The target was an ESX-1 secretion-associated protein from Mycobacteriaceae: MIIKLTSGEMRSIANAGHSSSVDFMQTYAQFANLADELAAVGMQGLAGPAVAAKVAELKAKVDQHSATAQEKFHGIGHFADMTDQAEAERQGRIFAITSL

The starting binder was a 64-residue minibinder: MVKEDLKEIREKLKEDWKEFEEIVKLIRKLIKEQGISEKQAKKFAKIAKKAGKDFDKFIKVLFA

Folding the sequences together gives this model.
């Protein structure tokens, strides 16, 4: 069975998805910066550059995949707006009829 | 359409989550073996914990 979402539920999902993706991208960037710091000054020998490379490679994937998710959440929010516009138009017609 | 669109990106981010966990595990192992400054070790633990929590929150929204 397909569960119908209200415009409010759709907007809640879109907002939560966008906010959480932005928050994660920000903290992963901080994590990546720390990996670079460890590579430069913290680790003996060979492991630092290898770790920094793995973190940077994942950052590229995360940035791409998070941006794609943000586009999907934007589309959900747009659909919620269209649903609200349809409801507002219906109510406006009722008010126009009854105000005379 | 929303369910289908999220399904593909859910799988990609699920793979990214596994890779993140492996990277954190690797860094913890290297910290124990090579010994970095206490200041850097505490900074890593704090940032890795916060990144993991934010990633988990994002994943949960995607799969909720």
């Amino acid at each position: 069975m397909i569960i119908k979402l209200t415009s409010g539920e759709m907007r809640s999902i879109a907002n939560a998805g966008h906010s959480s993706s932005v928050d994660f991208m920000q903290t992963y960037a901080q994590f990546a910066n720390l990996a670079d710091e460890l590579a430069a000054v913290g680790m003996q020998g060979l492991a630092g550059p290898a770790v920094a490379a793995k973190v940077a490679e994942l950052k590229a994937k995360v940035d791409q995949h998070s941006a794609t998710a943000q586009e999907k959440f934007h589309g959900i929010g747009h659909f919620a707006d269209m649903t609200d516009q349809a409801e507002a138009e219906r109510q406006g017609r009722i008010f126009a009829i009854t105000s005379l | 359409m929303v369910k289908e669109d999220l399904k593909e990106i859910r799988e990609k981010l699920k793979e990214d989550w596994k890779e993140f966990e492996e990277i954190v595990k690797l860094i913890r192992k290297l910290i124990k073996e090579q010994g970095i400054s206490e200041k850097q070790a505490k900074k890593f633990a704090k940032i890795a914990k916060k990144a993991g929590k934010d990633f988990d929150k994002f994943i949960k929204v995607l799969f909720a």

The site was a largely helical surface. Its middle was hydrophobic, built from target F24, Y28, F31, L34, V55 and L58, with charged residues such as D23, E37, K54, K61 and K72 around it. The binder laid two helices across this surface, the first running from target I76 toward the loop at M43 and Q44, and the second returning from target L38 toward A16. All structures here were computed, and each change in binding is a model's prediction about the interface rather than a measurement.

## Mutant 1: F20H, K43R, A51G

Together, F20H, K43R and A51G were predicted to be tolerated. On the first helix, histidine retained the phenylalanine's contacts with target Y28 and F31 and added a hydrogen bond to Y28. On the second, arginine preserved the salt bridge to target E37, while glycine replaced an alanine that had hardly reached the target. Little was given up, but the starting design remained the current lead.

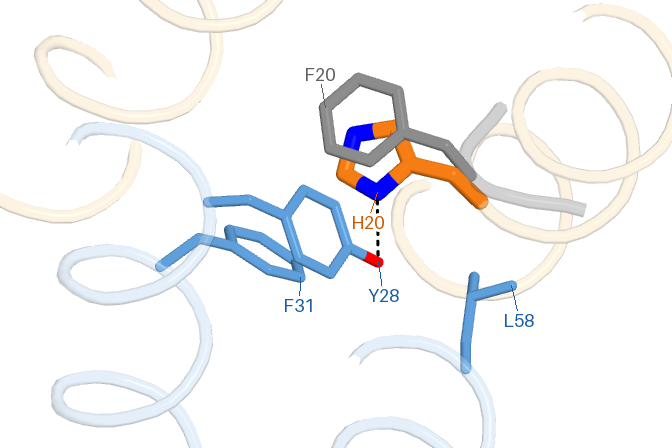
Binder mutation F20H near target Y28, F31 and L58, with the old side chain in gray, the new one in orange and target residues in blue. Each close-up shows one of several predicted models, with close polar atoms joined by dashes; some don't hold up in repeat predictions, and the text doesn't count them.

## Mutant 2: F55N, A64V

Predicted binding was weaker with F55N and A64V. The new terminal valine reached target I13, where alanine had made no lasting contact. Asparagine still lay against target F24, but a small polar amide is a poor substitute for an aromatic ring beside another ring. That exchange was the likelier cost, although it was not tested alone.

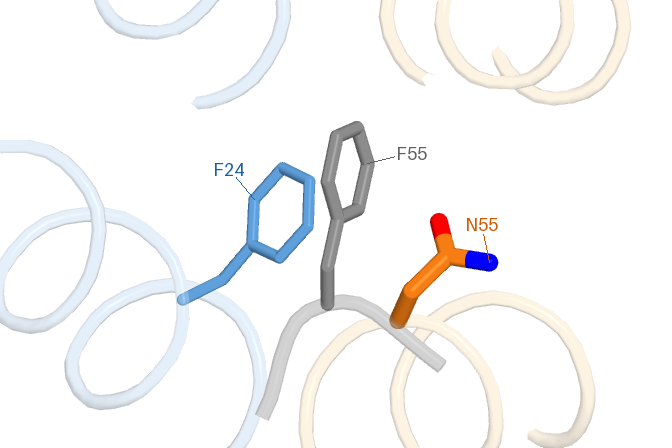
Binder mutation F55N beside target F24.

## Mutant 3: V2Y, F58M

The pair V2Y and F58M was expected to hurt. Tyrosine, near the binder's N-terminus, kept target I76 and added L5. Binder F58 had spanned two target helices, touching S20, S21 and F24 on one and S66 and A69 on the other. Methionine held only the first group, suggesting that a flexible chain filled this space less well than a flat ring.

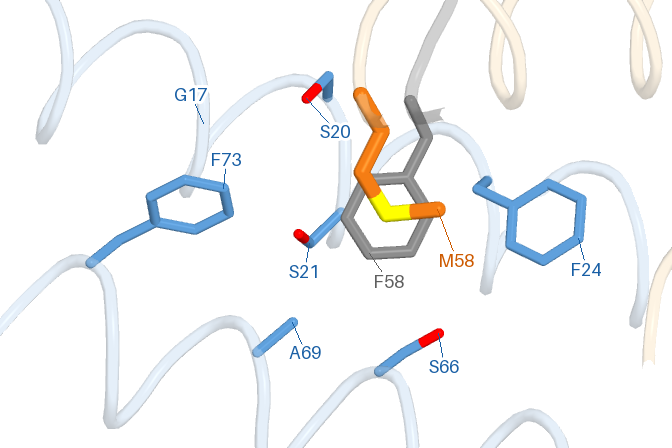
Binder mutation F58M among target G17, S20, S21, F24, S66, A69 and F73.

## Mutant 4: E19I, I23Y, D54N

Combining E19I, I23Y and D54N was predicted to be severely damaging. Isoleucine at binder position 19 removed an unfavorable approach to target E57, but also the salt bridge to target K61. Tyrosine at 23 kept target K54, V55 and L58 while losing F31, perhaps because the ring fitted poorly there. Asparagine at 54 still hydrogen-bonded to target T27, so the two first-helix mutations were the more obvious suspects.

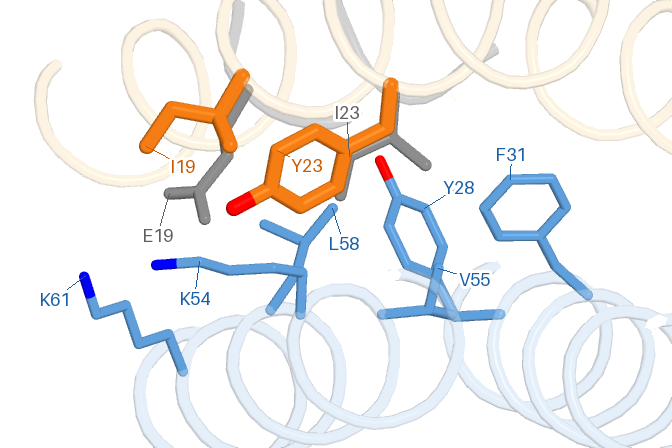
Binder mutations I23Y and E19I with target Y28, F31, K54, V55, L58 and K61.

## Mutant 5: V24M, I47W, L62V

With V24M, I47W and L62V, predicted binding became much weaker. Methionine maintained the contact with target F31, and valine the one with target F73. Tryptophan, in the second helix, kept target F31 and L34 but traded Q30 for T27, hydrogen-bonding to its backbone. Its bulk may have strained the fit, though the contacts alone did not explain so large a drop.

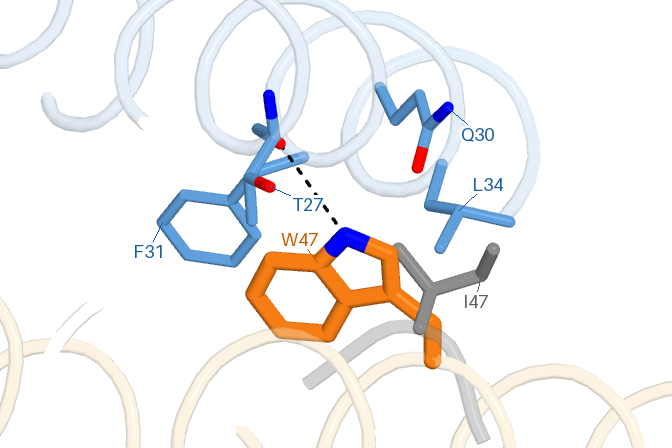
Binder mutation I47W beside target T27, Q30, F31 and L34.

## Mutant 6: Q40R, F55N, V61F

Q40R, F55N and V61F were expected to hurt badly. Arginine gained a salt bridge to target E37, but asparagine again replaced the ring beside target F24. Phenylalanine at binder position 61 exchanged target F73 for S20, and nearby binder F58 lost target S66. A large ring facing target A16 and G17 may have crowded this end of the interface.

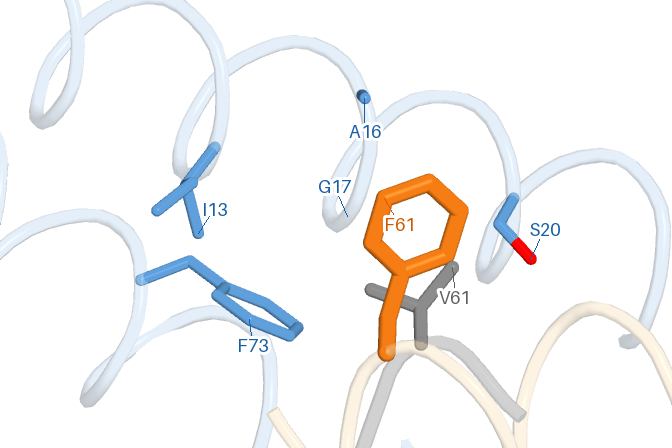
Binder mutation V61F near target I13, A16, G17, S20 and F73.

## Mutant 7: F44W, F58Y, V61E

The mutant carrying F44W, F58Y and V61E had weaker predicted binding. Tryptophan extended the contacts of binder position 44 from target F31 and L34 to A35 and L38. Tyrosine hydrogen-bonded to target S66 but lost A69, while glutamate lost target F73 and brought a charge against A16 and G17. The cost of burying polar groups plausibly outweighed the new contacts.

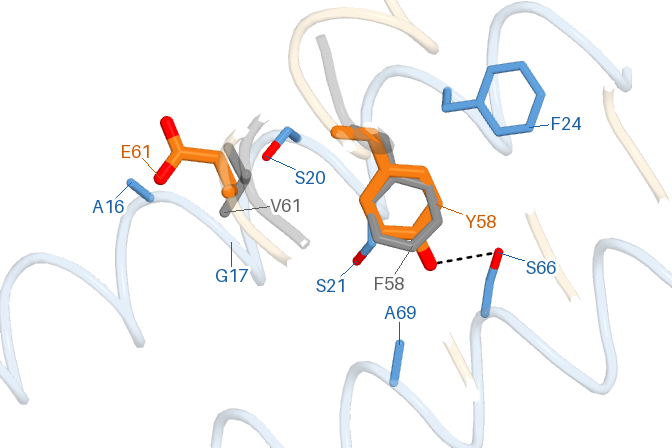
Binder mutations F58Y and V61E with target A16, G17, S20, S21, F24, S66 and A69.

## Mutant 8: A51V, D54K, A64V

A51V, D54K and A64V were predicted to be advantageous, and all three were carried forward in the new current lead. Where alanine at binder position 51 had only grazed the surface, valine settled against target T27, Y28 and F31. Binder D54 had sat beside target D23, another acid; lysine gave up a hydrogen bond to target T27 but formed a salt bridge with D23. The terminal valine again reached target I13. Better filling and better charge pairing could both have contributed.

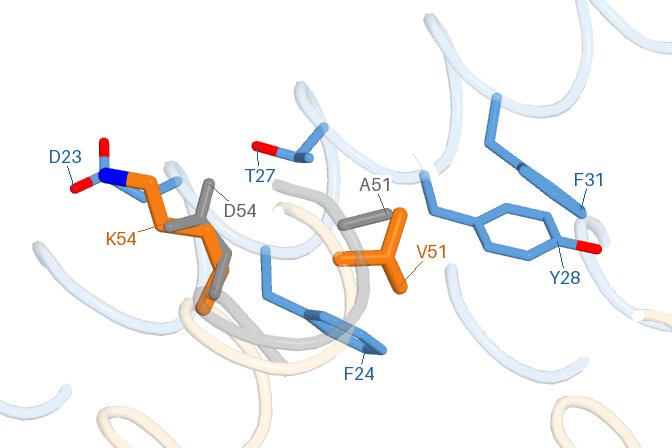
Binder mutations D54K and A51V facing target D23, F24, T27, Y28 and F31.

## Mutant 9: D5S, V61A

D5S with V61A left predicted binding about the same, and neither was kept. Serine still touched target K72 but could not form the aspartate's salt bridge. Alanine largely withdrew from target A16, G17 and F73. Apparently neither the peripheral ion pair nor the valine's contacts were essential.

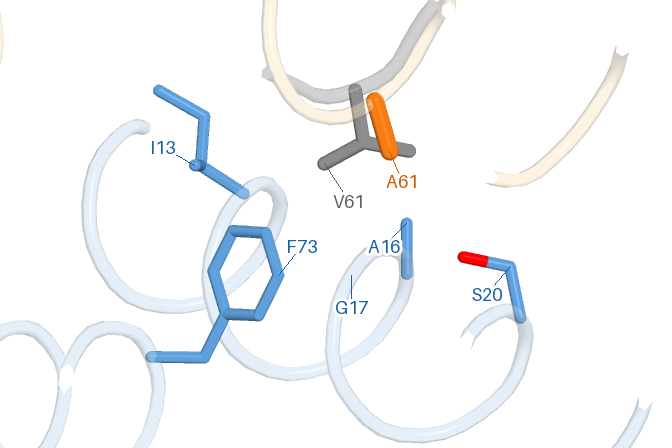
Binder mutation V61A near target I13, A16, G17, S20 and F73.

## Mutant 10: Q40Y, A48L

Q40Y and A48L were predicted to be tolerated, without displacing the current lead. Glutamine had touched only target L38, whereas tyrosine also covered L34, E37 and V41 and hydrogen-bonded to E37. Leucine made firm contact with target F31, but binder I23 and V24 lost theirs. The added bulk may simply have redistributed contacts around an already well-covered ring.

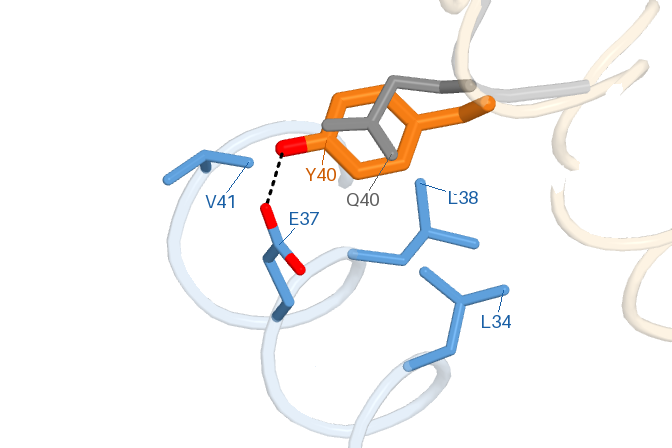
Binder mutation Q40Y against target L34, E37, L38 and V41.

## Mutant 11: D5N, F20V, L26K

No clear change in predicted binding followed D5N, F20V and L26K, so the current lead stood. Asparagine gave up the salt bridge to target K72, and lysine kept target V51 while losing target K54. Valine at binder position 20 retained target Y28 and F31 and added L58, suggesting that this central position did not need an aromatic ring.

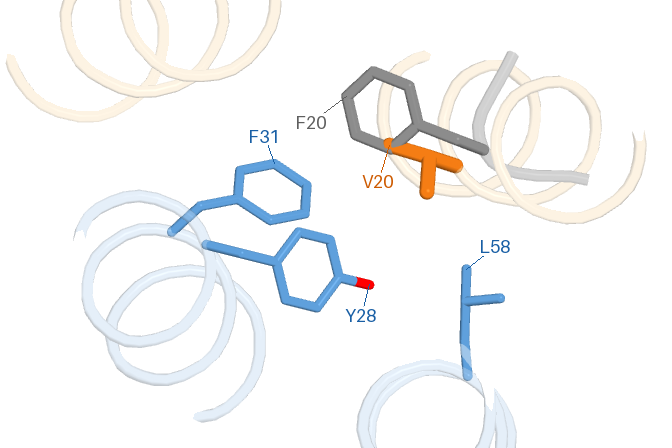
Binder mutation F20V beside target Y28, F31 and L58.

## Mutant 12: F44M, K54R

The combination of F44M and K54R was predicted to be neutral and was not retained. Methionine kept target F31 and L38 and added L34 and A35. Arginine lay along the same target residues as lysine, but swapped the D23 salt bridge for a hydrogen bond to T27. That particular salt bridge therefore seemed replaceable.

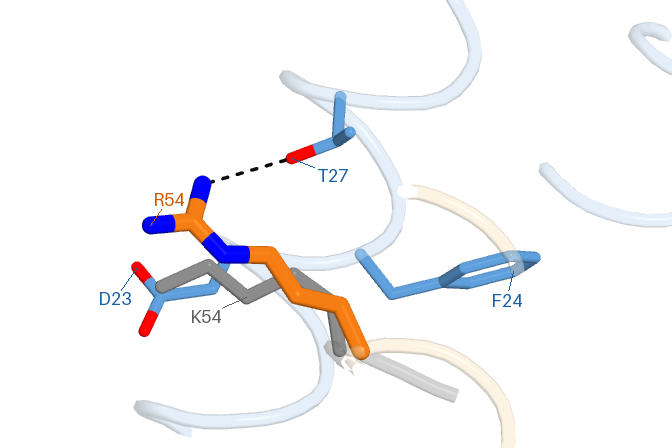
Binder mutation K54R with target D23, F24 and T27.

## Mutant 13: D5Q, I27M

With D5Q and I27M, predicted binding held steady and the current lead was unchanged. Glutamine, like serine and asparagine before it, lost the salt bridge to target K72. Methionine reached beyond target V51 to A35, L38 and M43. Its broader hydrophobic contact brought no evident net benefit.

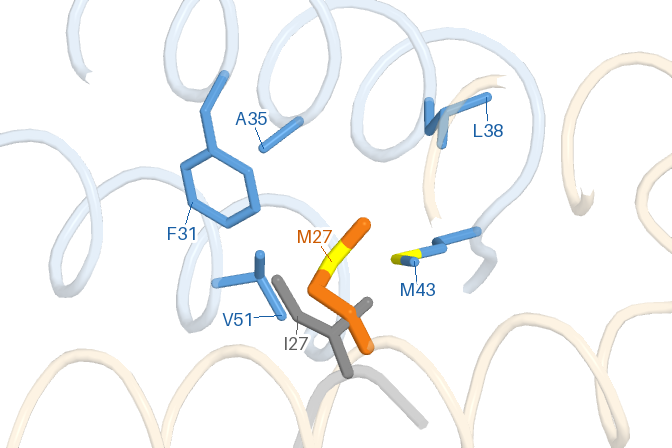
Binder mutation I27M among target F31, A35, L38, M43 and V51.

## Mutant 14: F20T, I23L

F20T and I23L gave stronger predicted binding, and both passed into the new current lead. Threonine stayed against target Y28 and F31 and hydrogen-bonded to Y28, while leucine kept the isoleucine's partners, target F31, K54, V55 and L58. Nearby, binder W17 met target F24, and binder E19 gained a salt bridge to target K54.

The smaller side chain at position 20 and the different branching at 23 may have let the helix seat better. However, the hydrogen bond had also appeared in mutant 1, and the W17 and E19 contacts in mutant 11, without a predicted gain, so no single contact explained the result.

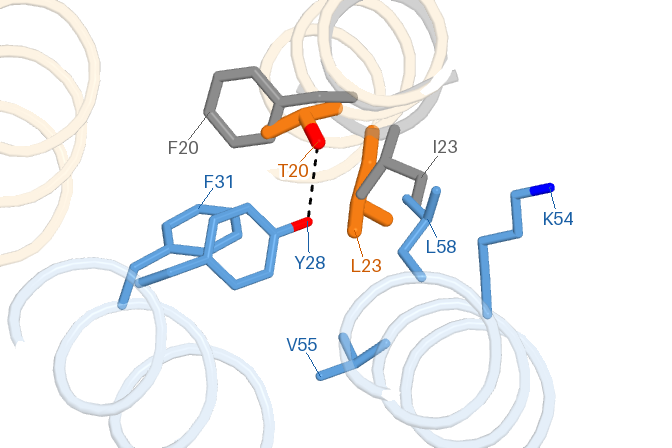
Binder mutations I23L and F20T with target Y28, F31, K54, V55 and L58.

## Mutant 15: I9T, V61L

I9T and V61L were expected neither to help nor to hurt, and were left behind. Threonine, early in the first helix, kept target T68 and A69 but lost H65. Leucine kept target A16 and G17 but lost F73. Losing that last contact was thus unlikely to be the whole reason mutants 6 and 7 had fared poorly.

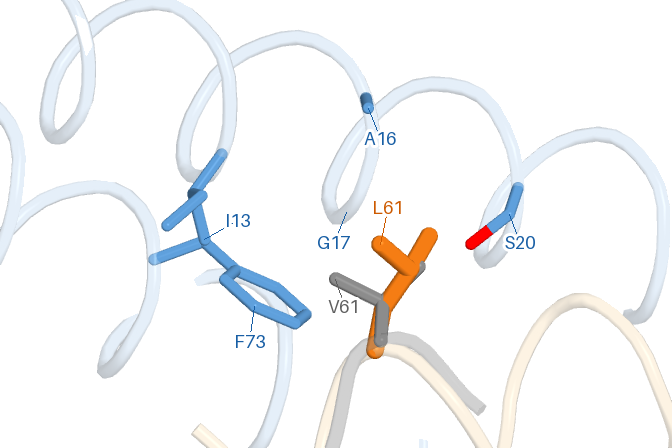
Binder mutation V61L near target I13, A16, G17, S20 and F73.

## Mutant 16: L6Q, L23P, F55L

Predicted binding fell sharply with L6Q, L23P and F55L. Glutamine lost target F73 and scarcely reached K72, while leucine at binder position 55 stayed beside target F24. Proline lost target F31 and K54. Because it lacks a backbone amide hydrogen, proline probably also disturbed the first helix where it crossed the hydrophobic center.

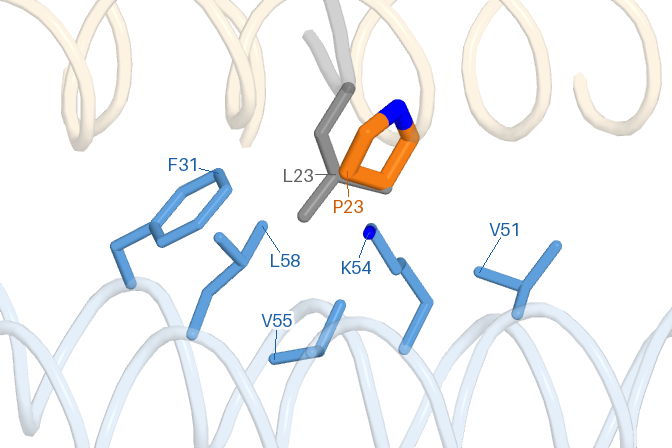
Binder mutation L23P with target F31, V51, K54, V55 and L58.

## Mutant 17: L23W, F44W, F58M

L23W, F44W and F58M were together predicted to be damaging. Tryptophan at binder position 44 added target A35, but the one at 23 lost target F31, V55 and L58, touching only K54. Methionine at 58 retained just target S20 and S21. Two well-seated hydrophobic residues had lost most of their partners, which probably outweighed the gain.

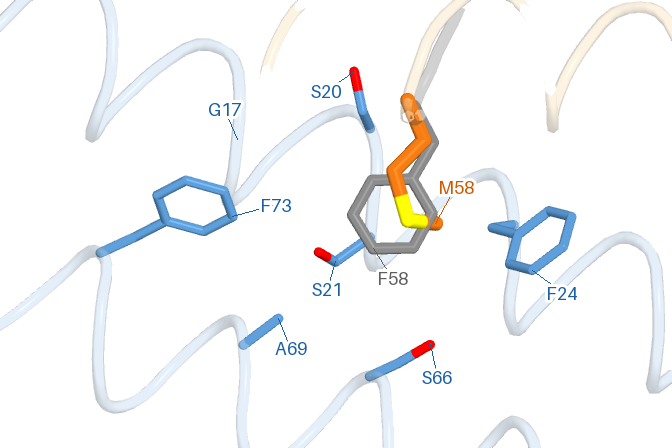
Binder mutation F58M among target G17, S20, S21, F24, S66, A69 and F73.

## What the predictions favor

The best design was mutant 14, which carried F20T, I23L, A51V, D54K and A64V. It had stronger predicted binding than the starting design and a confidently modelled interface.

Its sequence was: MVKEDLKEIREKLKEDWKETEELVKLIRKLIKEQGISEKQAKKFAKIAKKVGKKFDKFIKVLFV

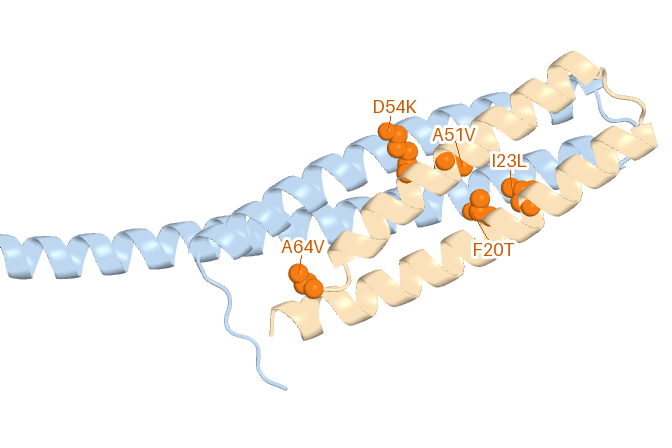
The whole final complex, with the target in pale blue, the binder in pale orange and side chains that differ from the start as orange spheres.

Mutations always came in groups, so each preference is an inference. The predictions favored covering the target's F24, Y28 and F31 with closely fitting side chains: leucine at binder position 23, valine at 51 and phenylalanine at 55 and 58. Position 20 accepted varied residues, with threonine in the best design. Around the edges, they favored a basic residue at binder position 54 beside target D23, and keeping binder E19 near target K54 and K61. The salt bridge to target K72 appeared dispensable, and extra contacts from binder positions 27, 40 and 44 brought no clear gain.

The predictions argued against aromatic rings or proline at binder position 23, tryptophan at 47, and replacing either F55 or F58. At position 61, they favored alanine, valine or leucine over a ring or a negative charge.